The target is the antitoxin protein of a toxin-antitoxin system from Dermacoccaceae.

Target sequence: MTDQTGKPNDSEQDAATDAAQNVVDDVTSYEYSGDKDRIEHKLDEGLDQAGVELDSAEKKRVAQDIDALKDDEGAGTPDVERARPKE

Starting binder sequence: SPDEGLTPRERRIRRYREIPRMLAKRHRRNLLRRAEHRYPDVARENPDKVARIRELVDELVDNPELKDEIRSILEEIGSEKFYKLMKNSLR

In silico complex, binder last:
């Protein structure tokens, strides 16, 4: 976190977004046996471990996209648009 | 707390190097395991190629040029379905 105002700069936001993408890739790579709530829980665990955050709306969209992969096994991992480092 | 006791430098290393490396390796191994389990005939027919991909996915995080070798091996295996399950490993 490099901030003059307490906000992450563009480089930090880019790095946090890449870290969050790795979390999403990891969660996506497991077999799905539960519902969206279980997927969102795994996403929360991974994001917390990685020290990054997603907005609630984006996290829900990502969980929805991961859940949808059960109907299309060859689809790609959802893209993370924007993440930030946790405090 | 996962960051307790860490200096700011150690926190950045954990957040932006150590964890992303571990996650990248793990998700790629998971993709290969799933492809092998879903298409066991493909894996049985191509044991040396699958073993080579397993080695390469662990190194890809530090050597992004290896994605071309992984892609080439997947093309040699020749299974579109196996390739589709593996395509995210080339990310």

Every structure and binding effect we will see is computed, not measured.

## Mutant 1: Y16→V

We begin in the binder's first helix, where Y16 rests against target A15. With Y16→V, the binder is predicted to engage the target less strongly than the starting design. Valine still reaches A15, but binder R14 and R15 lose hydrogen bonds to the backbone of target Q49 and G51, which may explain the drop.

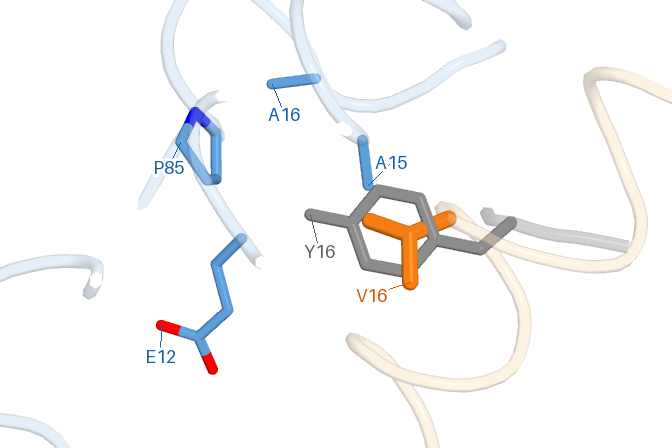
Binder Y16→V, with the old side chain gray, the new one orange, and target E12, A15, A16 and P85 blue. Each close-up shows one of several predicted models, with close polar atoms joined by dashes; the description keeps to bonds found in a majority of the models.

## Mutant 2: L31→R

Further along that helix, L31 touches target S29. Bearing L31→R, the binder is predicted to bind more strongly. Arginine keeps that contact and adds a hydrogen bond to the backbone of target D25. A polar side chain probably suits this acidic, polar patch better than leucine. This becomes our working design.

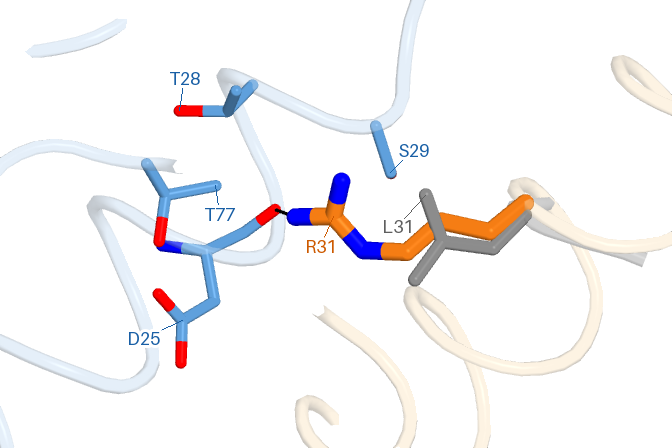
Binder L31→R beside target D25, T28, S29 and T77.

## Mutant 3: L23→F and R91→M

Binder L23 nestles against target N22, V23 and D26. The terminal R91 forms salt bridges with target D25 and D79 and hydrogen-bonds to T77. Swap in L23→F and R91→M, and we expect a far weaker binder. No reliable bound arrangement emerges. Phenylalanine may crowd its site, and methionine cannot form salt bridges, but we cannot separate their effects.

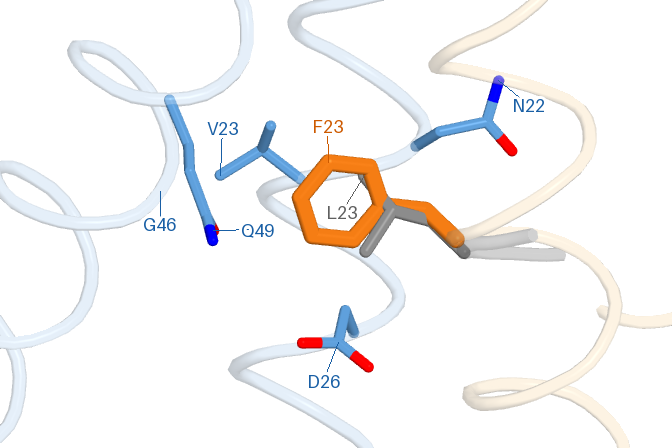
Binder L23→F with target N22, V23, D26, G46 and Q49.

## Mutant 4: N30→H

Binder N30 lies against target S29 and Y30, hydrogen-bonding to both. Following N30→H, the modelled complex is far less stable. The binder cannot be placed with any certainty. Perhaps the larger ring cannot reproduce the hydrogen-bond geometry of asparagine's compact amide.

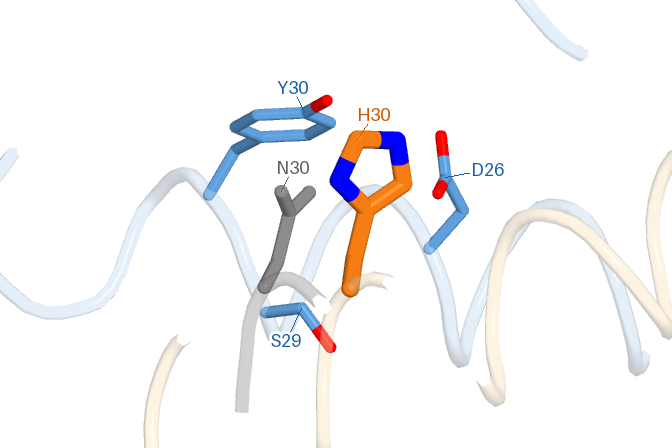
Binder N30→H near target D26, S29 and Y30.

## Mutant 5: L23→A

Now take L23→A alone, shortening the leucine that meets target N22, V23 and D26. The predicted consequence for complex formation is a large loss. Again there is no dependable binding arrangement. Alanine presumably leaves empty a space that leucine fills.

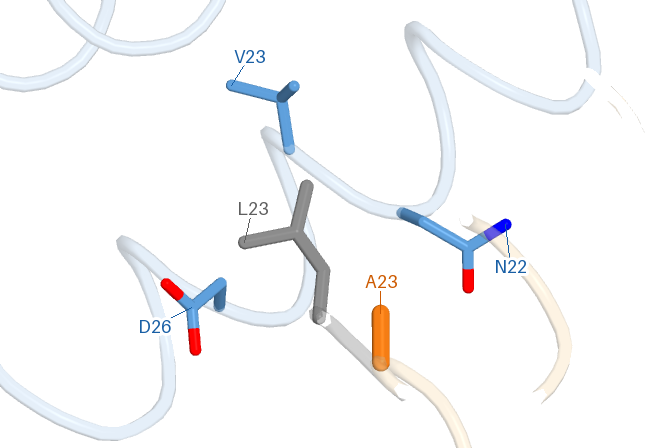
Binder L23→A facing target N22, V23 and D26.

## Mutant 6: Y16→W and R31→F

Binder Y16 now touches target E12, A15 and A16, hydrogen-bonding to E12, while R31 meets D25 and S29. Judged against the working design, Y16→W with R31→F confers greatly diminished predicted binding.

Both rings find partners: tryptophan extends to target A19, V52 and P85, and phenylalanine to T28 and T77. But the hydrogen bonds to target E12 and D25 go, as does binder N30's hold on target Y30. Broader contact may not repay those polar losses, though neither replacement can be singled out.

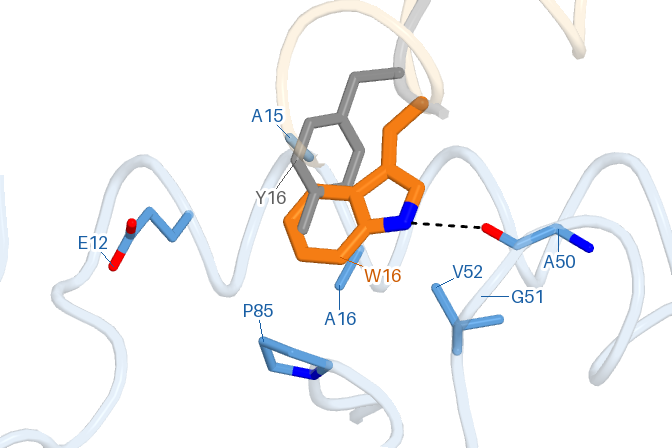
Binder Y16→W among target E12, A15, A16, A50, G51, V52 and P85.

## Mutant 7: P20→A

Binder P20 sits within the first helix, against target A19. The P20→A variant is predicted to engage the target more strongly than the working design. Alanine meets target D18 and N22, and binder I13 gains contact with S11 and E12. Proline lacks the backbone hydrogen that helices use for bonding, so alanine probably lets this helix settle better. We carry it forward alongside R31.

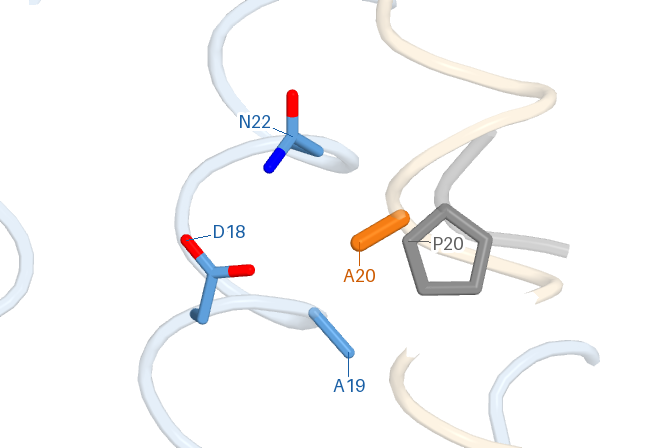
Binder P20→A beside target D18, A19 and N22.

## Mutant 8: S89→V

In the binder's fifth helix, S89 has no lasting contact with the target. Bearing S89→V, the binder has essentially unchanged predicted strength. Valine finds no partner either, which probably explains why. We keep serine.

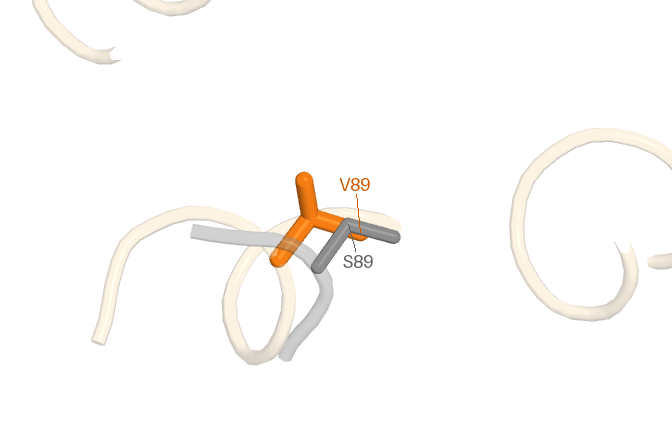
Binder S89→V, with no target residue close enough to draw.

## Mutant 9: R38→K

Back in the first helix, R38 forms salt bridges with target E31 and E73. Swap in R38→K, and the binder is expected to bind much like the working design. Lysine holds only E73, suggesting that a positive charge there is enough. Arginine stays.

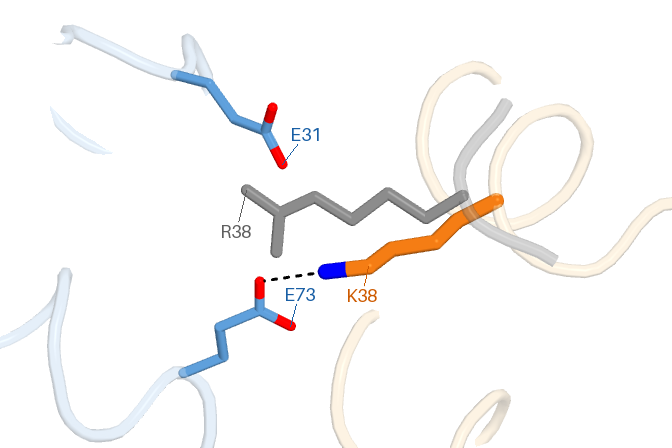
Binder R38→K with target E31 and E73.

## Mutant 10: N88→E

Binder N88, in the fifth helix, leans on target G76 and T77. Following N88→E, the modelled complex is about equally stable. Glutamate still touches G76 and hydrogen-bonds to T77, so this loop seems to accept either polar side chain. We retain asparagine.

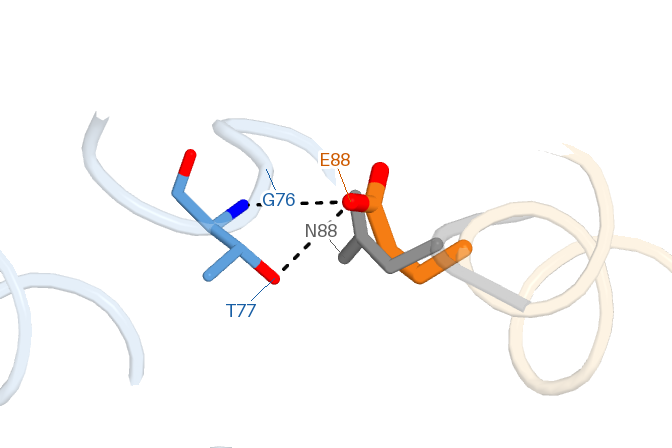
Binder N88→E beside target G76 and T77.

## Mutant 11: H27→R

Midway along the first helix, H27 lies against target D25 and D26. The predicted consequence of H27→R is a loss of binding. Arginine gains a salt bridge to D25 and a hydrogen bond to N22, but binder R31 and R34 lose their bonds to the backbone of target D25 and T28. The longer side chain may win its contacts at its neighbours' expense.

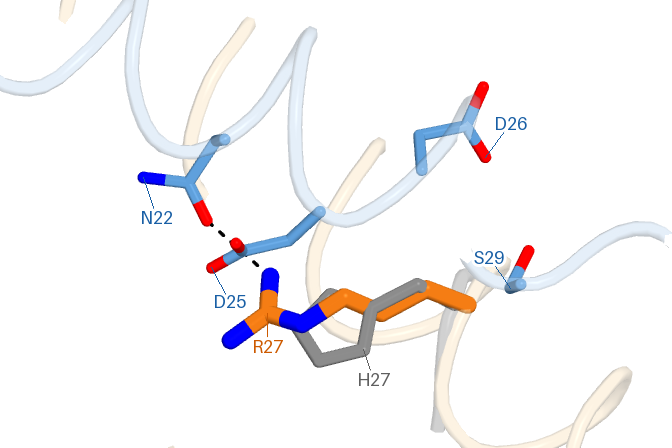
Binder H27→R near target N22, D25, D26 and S29.

## Mutant 12: N30→D and L85→Y

Binder N30 hydrogen-bonds to target S29 and Y30, and L85, in the fifth helix, touches target E73. Against the working design, N30→D with L85→Y confers diminished predicted binding. Tyrosine keeps the E73 contact, while aspartate loses asparagine's bonds and sits near the negative target D26. Repulsion is plausible, although the pairing leaves the cause open.

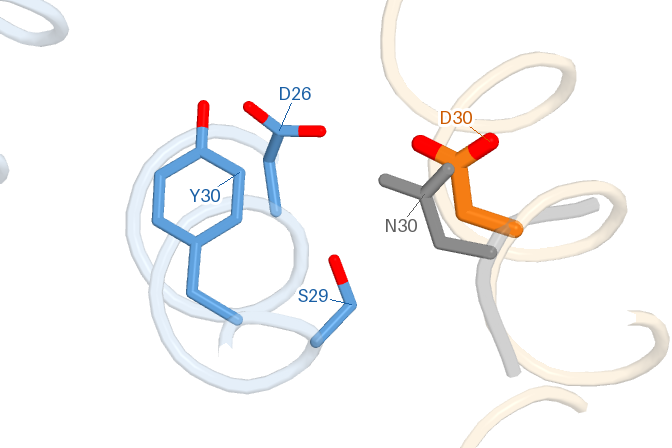
Binder N30→D with target D26, S29 and Y30.

## Mutant 13: K87→I

Binder K87, also in the fifth helix, hydrogen-bonds to the backbone of target G74. The K87→I variant is predicted to engage the target about as strongly as the working design. Isoleucine makes no lasting contact, but binder N88 picks up a bond to G74, perhaps compensating. Lysine remains.

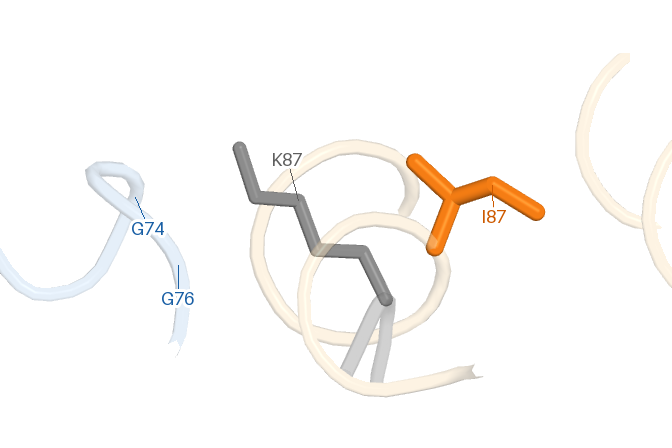
Binder K87→I near target G74 and G76.

## Mutant 14: R12→N

Early in the first helix, R12 forms a salt bridge with target E12. Bearing R12→N, the binder is predicted to bind with much the same strength. Asparagine hydrogen-bonds to the same glutamate, so charge seems optional here. The working design is unchanged.

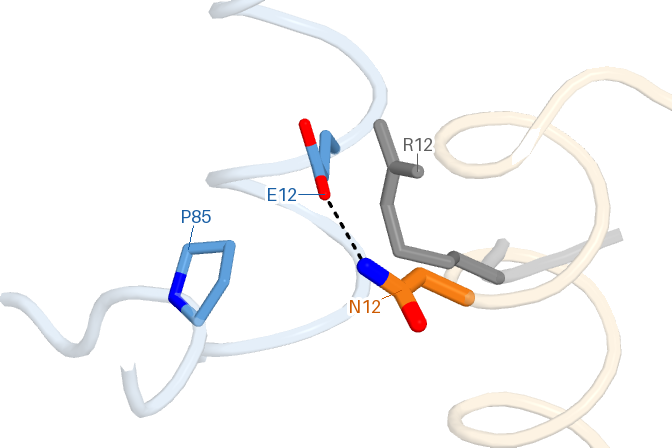
Binder R12→N with target E12 and P85.

## Mutant 15: I13→M

Next door, binder I13 rests on target S11 and E12. Swap in I13→M, and we expect a far weaker binder. Methionine touches E12 and A15 instead, and binder A20 loses target D18. Isoleucine's branched shape may matter, but these modest shifts hardly explain so large a drop.

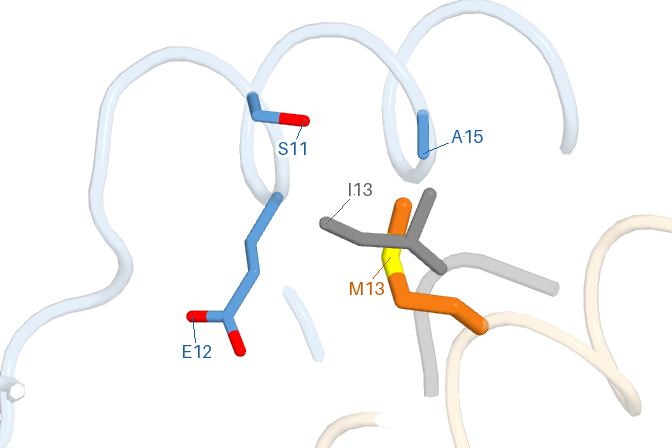
Binder I13→M beside target S11, E12 and A15.

## Mutant 16: I13→A

Now we shorten that same isoleucine, which meets target S11 and E12. Following I13→A, the modelled complex is far less stable. Alanine retains only E12. Since both flexible methionine and small alanine fare poorly, the site probably needs a particular shape as well as hydrophobic character.

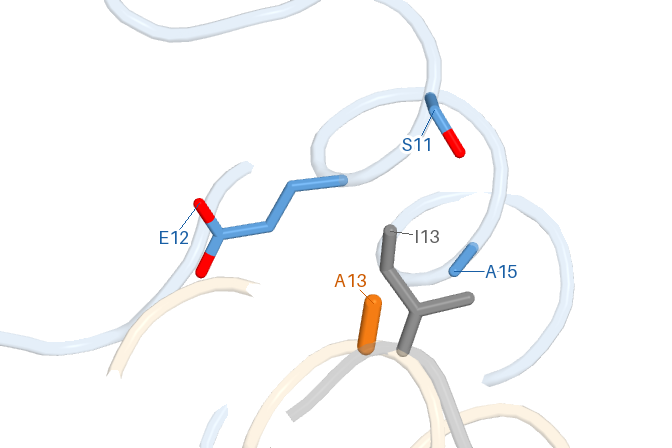
Binder I13→A beside target S11, E12 and A15.

## Mutant 17: Y16→V and R31→N

Here we combine Y16→V with R31→N. Binder Y16 currently touches target A15, A16, V52 and P85, while R31 hydrogen-bonds to D25 and T28 and contacts S29. The predicted consequence for complex formation is a gain.

Valine meets target A15 and V52, and asparagine only grazes S29. Binder R17 now reaches target S11 and A15, and I13 reaches P85, so this end of the helix may have reseated. Y16→V alone was unfavorable in the starting design, but position 20 has changed since, so we cannot credit either replacement individually. Both enter the working design.

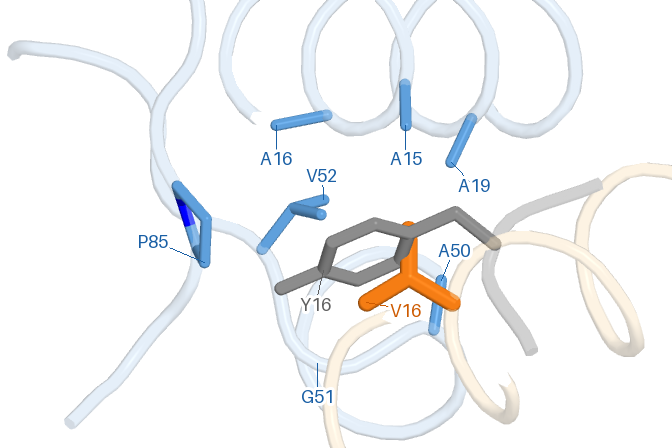
Binder Y16→V among target A15, A16, A19, A50, G51, V52 and P85.

## Mutant 18: I13→Y and R91→L

Binder I13 now touches target E12 and P85, while R91 holds D25, D79, T77 and Q21. Judged against the working design, I13→Y with R91→L confers greatly diminished predicted binding. Tyrosine keeps only E12, leucine has no stable partner, and binder R17 lets go of the target. Either replacement could be responsible.

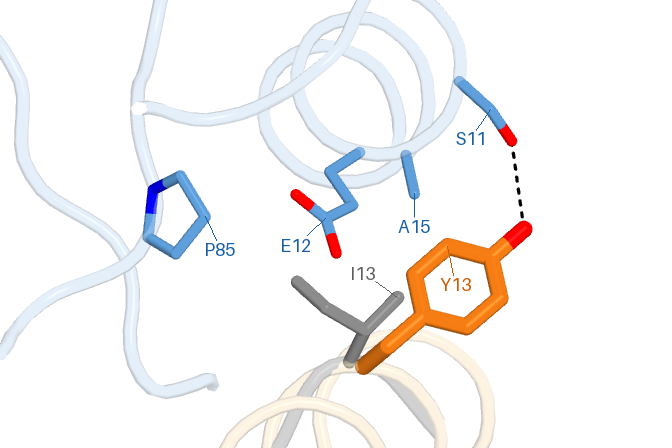
Binder I13→Y with target S11, E12, A15 and P85.

## What the target wants

The best design is mutant 17, carrying Y16→V, P20→A and L31→N, and it is predicted to bind far better than the start.

Final binder sequence: SPDEGLTPRERRIRRVREIARMLAKRHRRNNLRRAEHRYPDVARENPDKVARIRELVDELVDNPELKDEIRSILEEIGSEKFYKLMKNSLR

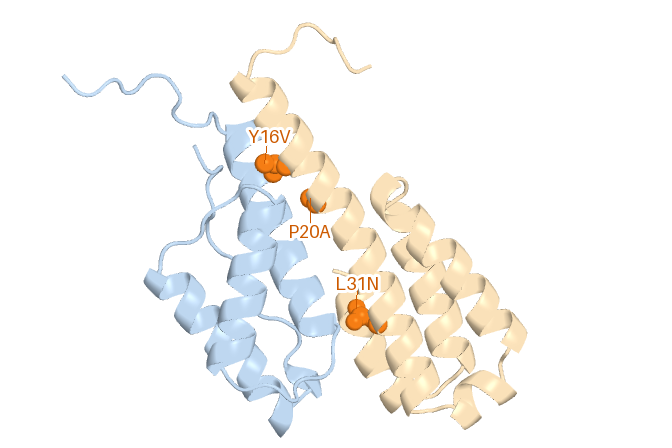
The whole final complex, with the target pale blue, the binder pale orange, and side chains that differ from the start as orange spheres.

The predictions favor a long first helix with well-fitted side chains: isoleucine at 13 against target E12 and P85, leucine at 23 against N22, V23 and D26, and asparagine at 30 bonding to S29 and Y30. They prefer alanine to proline at binder position 20, and histidine to arginine at 27. Position 31 seems to suit a polar residue, and valine at 16 is favored only in company with A20 and N31.

Positive charges complement this acidic target: binder R26 pairs with target D26, R38 with E31 and E73, and R91 with D25 and D79, although R91 is never replaced alone. Binder positions 12, 38, 87, 88 and 89 tolerate the replacements tried.

The predictions argue against reshaping binder positions 13, 23 or 30, and more tentatively against placing negative charge near target D26 or trading polar bonds for aromatic bulk.